Side-chain recognition at an MrpH adhesin domain

A partner for the fimbrial adhesin MrpH C-terminal domain-containing protein of Luteibacter sp. 329MFSha faced a problem of exchange. Covering a surface of mixed polarity displaces water, so buried polar groups need new hydrogen bonds and nonpolar groups need neighbours that fit. Here a script made substitutions in a 72-residue minibinder, and each variant was compared with the incumbent, the best design so far. All structures and binding outcomes were computed, not measured.

Target sequence: MGQSLCYGGRNEDGDAGKFVNGTCTTLESEKPPVICTVASATVPHGDLTVPAVAGNVKSVAVRVTCTGGAAVVRVRAVRSASNPTATLPLRSDSSVTSHLTVNGSDGASGALVSVGANQAVDVTLTSTLSANAPAAGNLLGNAVMIVDVQ

Starting binder: DEIIEYFKANGLEVVEDIRDGNRRRITVRFPDGAEETIDDNEYDENGRLIRPRMDRIAFFPVTVTAKLKDDQ

Here is the predicted structure of the unmutated complex.
């Protein structure tokens, strides 16, 4: 009485993942990497008068797409990977800063998001401005969103 | 190269792209002059994957903008 398991021979000796019927490696194999992406985003507060800057809030939806399987991801929004604070200067003198949140959570802590296999989910990226005597002119800050598959 | 094109399409300048054995290290510059260094994958001396960097952690550029006008 032969055993018919997921390998090409009846008693193939080997470690996990070597050879088991060529197609029966799910118990041994790592799943394909789950890859999550998001398009770049702009949070445009638009034209503001100087008195209207402090406390100004702007939100955008950022779509997270994952392939390779369902995943739980932590989504953060921080100044940089090397300086992962949720406070983003919009000028070199820091006269205007943005505080970033993701789904209402502090950007440095981030939010946990479940994304189904080959699905997309929107997270809300919010920028709240603080100001200290800013001069007129353009404001620009560059930050990163970090998507970490759990 | 897809990751280089991704960075360029999102307004980042690739200032270094160094290959060291099985590892790749990319340094990008943001429009404000800040630089970040991103590794691809980490391998041991036998070429086995220790830690997948790019397929577990991804960086997506975000720009926050406004234009301040004098009071009217």

The starting design could not be placed reliably on the target. Binding with D40N, which neutralised a binder loop carboxylate, was predicted to hold. The variant was equally hard to place, and the incumbent stayed.

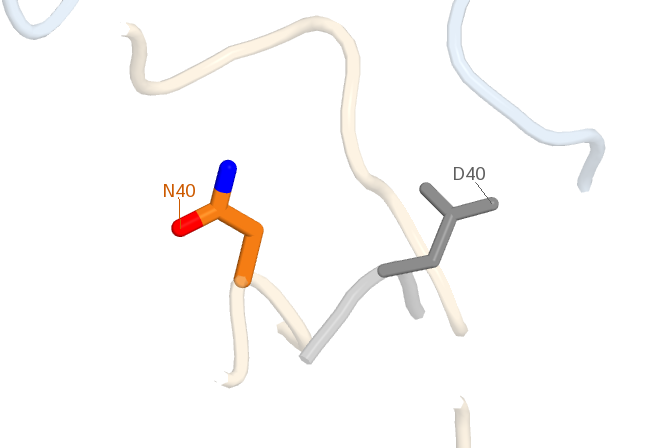
D40N, with the old binder overlaid on the new pose, shows the old side chain in gray and the new in orange, with no target residue (blue in these close-ups) near enough to draw. The close-ups each come from a single predicted structure, whose polar contacts are dashed; the text follows the consensus of the predictions, so the two can differ.

The D32N change, in another loop, seemed to do nothing for predicted binding. Removing this charge produced no dependable complex either, and it was set aside.

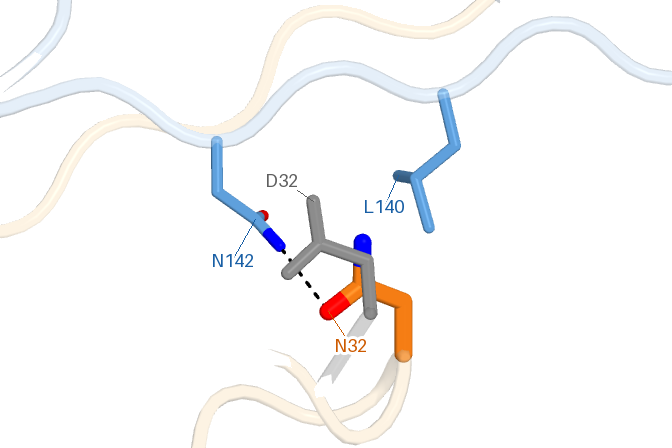
D32N near target L140 and N142, with the old binder overlaid on the new pose.

For P31A with F59I, computed binding was on par with the incumbent's. Freeing a loop from proline and replacing a ring in the binder's fourth strand left the pose unresolved, and neither was kept.

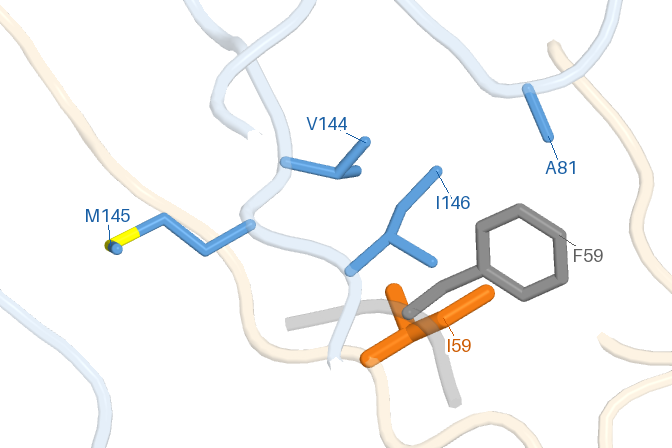
F59I near target A81, V144, M145 and I146.

Under D71K, the modelled interaction was unaffected. This charge reversal in the binder's tail yielded no trustworthy contacts and was dropped.

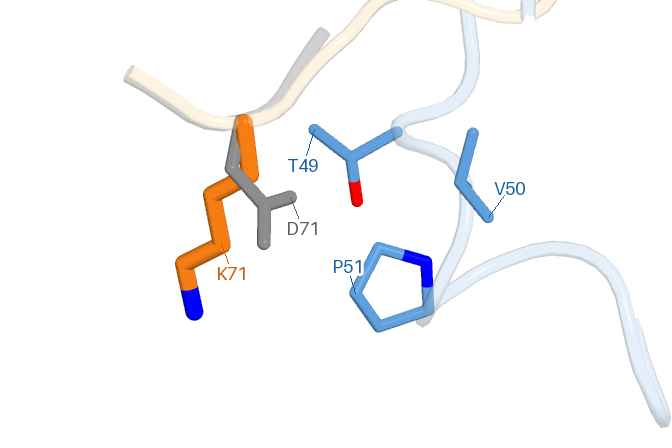
D71K near target T49, V50 and P51.

The variant combining I57L, L68M, K69V and D71S was expected to bind about as well as the incumbent. Reworking the fourth strand and tail still gave no settled pose, so the starting design remained.

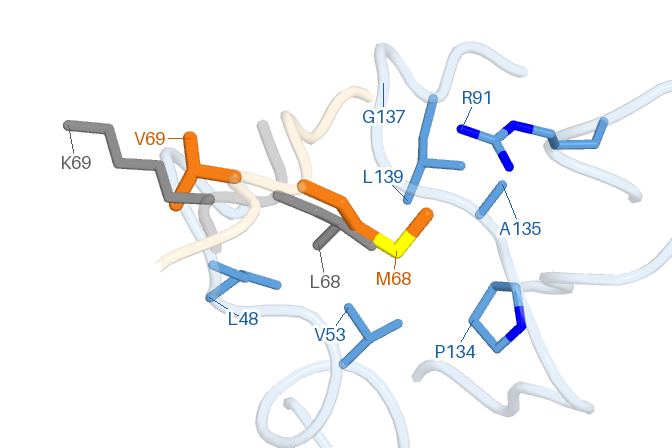
L68M and K69V near target L48, V53, P134, G137 and L139.

Given Y6R, D32N, A58M and F60Q, the variant was expected to surpass the incumbent, and it took its place. A credible complex appeared, with the binder's fourth strand hydrogen-bonded along target strands on both sides, as in a β-sheet. Binder M58 lay against target T37 and paired its backbone with V147. Binder Q60 covered target V38, A39 and S40 and paired with M145. In the binder's first helix, R6 met target I35, while loop residue N32 only grazed target N142. D32N had achieved nothing alone, but credit could not be assigned within the group.

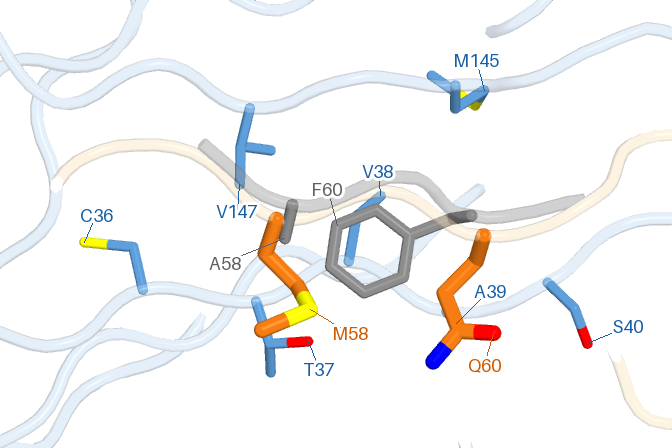
F60Q and A58M near target T37, V38, A39, S40, M145 and V147.

Binding with R56Y, M58V, V64I and L68H was predicted to worsen sharply. The rejected variant had no reliable pose. In the incumbent, binder V64 had nestled against target V43, L88 and L90, and binder L68 against target V53, P134, A136 and L139. A polar histidine plausibly suited those nonpolar neighbours poorly, though any of the substitutions could have contributed.

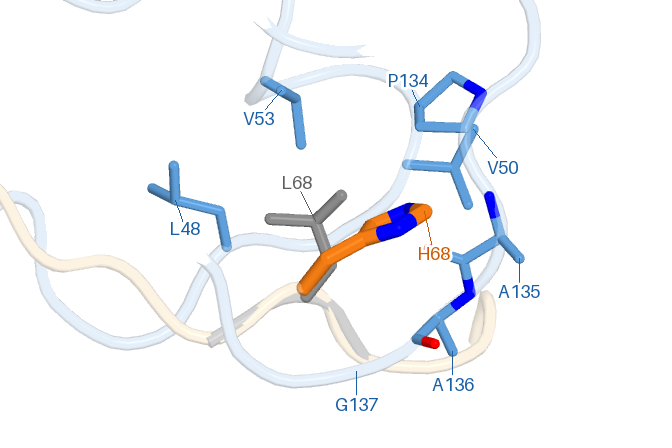
L68H near target L48, V53, P134 and A136.

The N10Q and Q60V changes together seemed to hurt predicted binding and were discarded. Binder V60 retained glutamine's contacts, while helix position 10 lost its faint touch on target T37. Elsewhere, binder V62 lost target V144, although new contacts formed with target A81, S82 and N142. These mixed shifts did not clearly explain the decline.

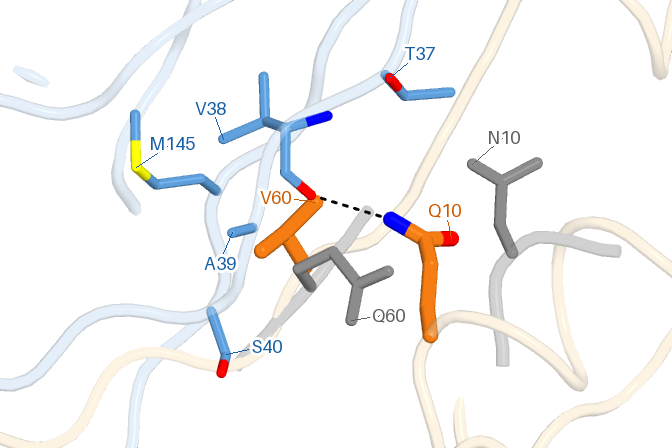
Q60V and N10Q near target T37, V38, A39, S40 and M145.

For F30Y, F59H, V64A and A66D, computed binding was far weaker than the incumbent's, and the set was rejected. The pose became indeterminate. Binder F30 and F59 had both rested on target V144, and binder A66 on target L139. Adding polarity at these nonpolar contacts, including a charge at 66, while shrinking binder V64 probably undermined the packing.

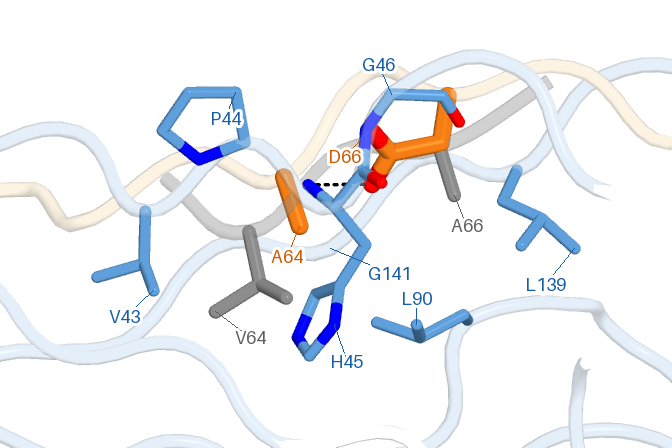
A66D and V64A near target V43, H45, L90, L139 and G141.

Under K67L, the modelled interaction was essentially unaffected. Leucine preserved the backbone bonds to target G46 and L48 and added contact with D47, G137 and N138. Nonpolar bulk apparently earned little on that polar patch, and lysine stayed.

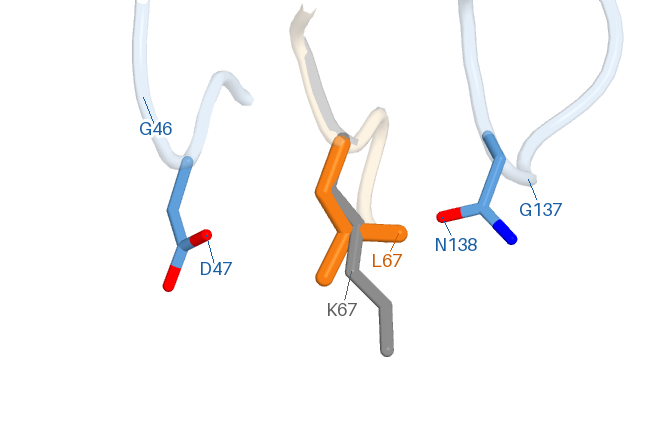
K67L near target G46, D47, G137 and N138.

The variant carrying V62N, T65Y, A66F and K67Y was expected to bind much less tightly than the incumbent. It could not be positioned with confidence and was abandoned. Binder V62 had sat among target L125, A143, V144 and M145, where an amide would probably lack partners. The new aromatic rings may also have crowded the paired strands.

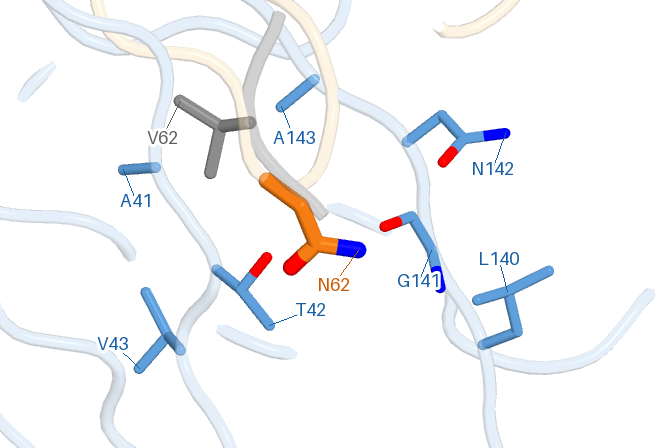
V62N near target A41, V43, N142 and A143, with the variant overlaid on the earlier pose.

Given N32T, the variant was expected to equal the incumbent, which remained. Only a glancing contact with target N142 disappeared, suggesting that this binder loop position contributed little.

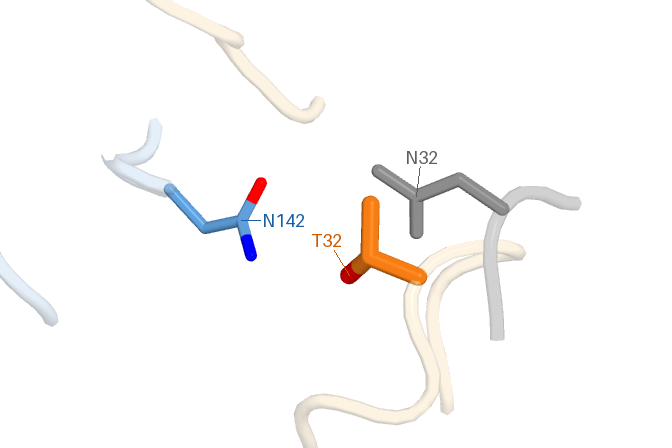
N32T near target N142.

Binding with F59L was predicted to improve, and this variant became the incumbent. Binder F59 had touched target V144 and I146, whereas leucine held steadily only to I146 in this model. The gain belonged to this substitution, although the contacts did not explain it. The smaller aliphatic side chain may simply have fitted more comfortably.

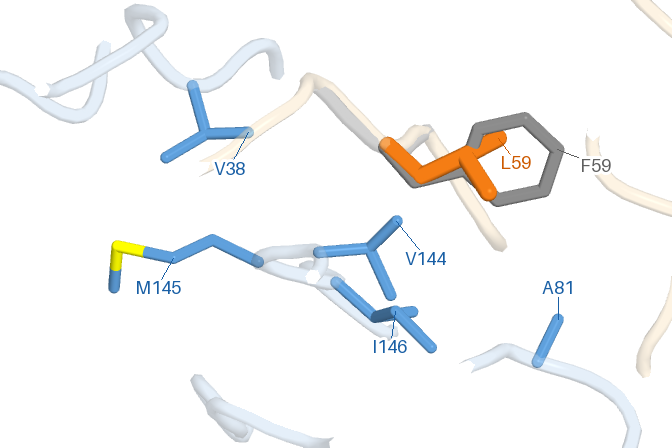
F59L near target V38, A81, V144, M145 and I146.

The L59F and Q60F changes together seemed to hurt predicted binding badly and were not kept. Binder F59 reached target A81, V144 and I146, while binder E36 lost V144. The ring at 60 abandoned target A39 and S40 for T37 and V147. Since F59 had been tolerated beside Q60 earlier, F60 probably accounted for much of the loss, perhaps because glutamine better suited that small, partly polar patch.

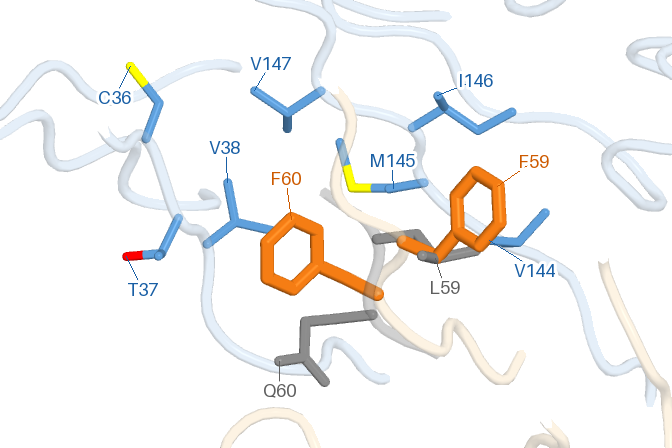
Q60F and L59F near target T37, V38, V144, I146 and V147.

For R53L with K69V, computed binding was weaker than the incumbent's, and both were dropped. Replacing binder R53 removed a possible repulsion from target R76, but also a salt bridge with target D148. Binder V69 exchanged contact with target D47 for T49 and lost the backbone bond to V50. Both ends of the paired strand had apparently loosened.

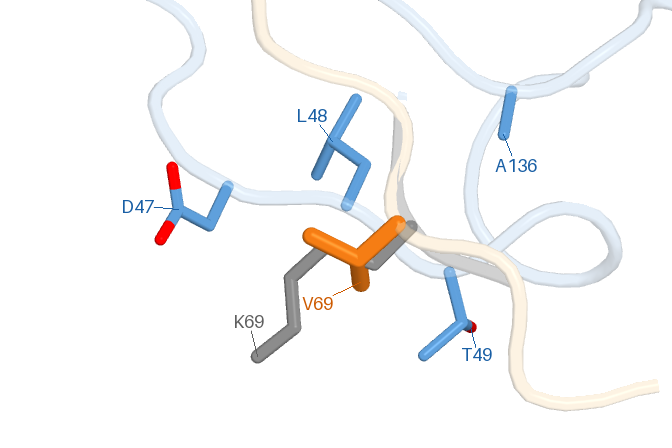
K69V near target D47, L48, T49 and A136.

Under K8R and D40N, the modelled interaction was favoured, and both were carried forward. Neither lysine nor arginine at binder helix position 8 contacted the target steadily, and binder N40 gave up a salt bridge with target R76. The contacts therefore offered no explanation, and the earlier D40N test, lacking a dependable pose, could not separate the two effects.

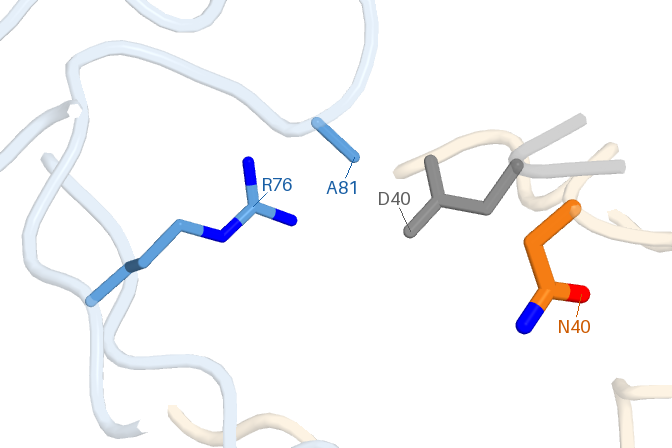
D40N near target R76 and A81.

The variant with R56E, Q60Y, V64I and K69P was expected to bind far less tightly than the incumbent and was rejected. Binder E56 lost its hydrogen bonds to target V149 and Q150. Binder Y60 shifted towards target T37 and V147, much as phenylalanine had, and binder I64 additionally reached target L100. Proline, which lacks a backbone NH and a charge, cost binder position 69 its bonds to target L48 and V50 and a salt bridge with D47. Fraying at both ends probably outweighed any added packing.

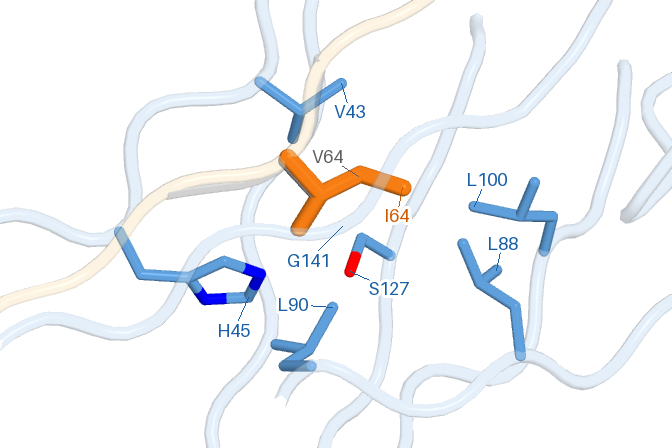
V64I near target V43, L88, L90 and L100.

Given N10S, P61V, V64T and K67Y, the variant was expected to fall far short of the incumbent, which stayed. Binder position 10 still only brushed target T37, and Y67 gained the contacts that had brought leucine no benefit. Binder V61 lost proline's contact with target S40 and backbone bond to A41, touching N142 instead. Binder T64 kept target L90 but lost V43 and L88, suggesting that a hydroxyl was unwelcome in this nonpolar pocket.

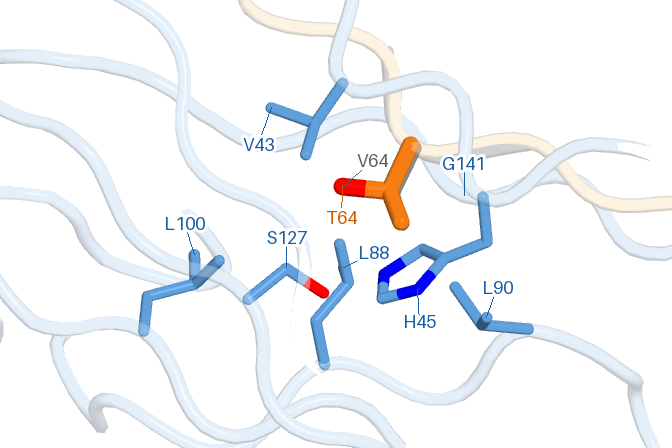
V64T near target V43, L88 and L90.

The best design overall carried Y6R, K8R, D32N, D40N, A58M, F59L and F60Q. It had a confidently modelled interface and was predicted to bind far better than the start.

Final binder: DEIIERFRANGLEVVEDIRDGNRRRITVRFPNGAEETIDNNEYDENGRLIRPRMDRIMLQPVTVTAKLKDDQ

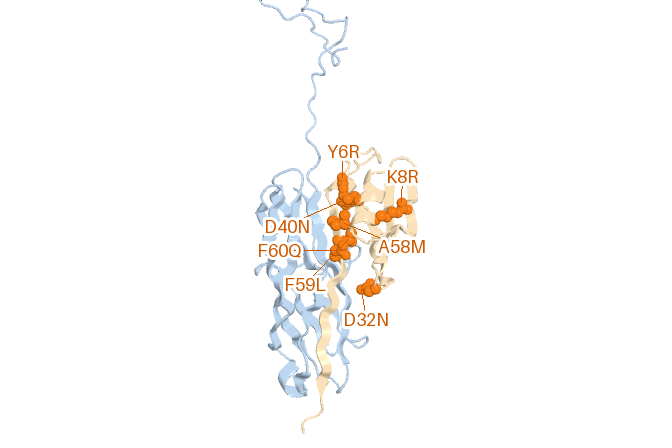
The final complex, with the target pale blue, the binder pale orange and side chains differing from the start as orange spheres.

The predictions favoured a binder that supplied an extended strand, residues 56 to 69, pairing with target A41 to V50 on one side and G137 to V149 on the other. Nonpolar binder residues carried much of the packing: V62 by target L125 and M145, V64 by V43, L88 and L90, A66 by L139, and L68 by L48, V53 and P134. Binder L59, preferred over phenylalanine, covered target V144 and I146 in the final model. The favoured combination also had binder M58 against target T37, Q60 and P61 by target S40, and basic R53 and K69 opposite target D148 and D47.

The predictions argued against aromatic rings at binder position 60, polar groups at the nonpolar anchors, proline at 69 and any tested replacement of V64, although these lessons came from combined substitutions. Binder positions 32 and 67 each tolerated a single substitution without benefit. Preserving the backbone pairing and the fit of the anchors appeared to matter more than adding contacts.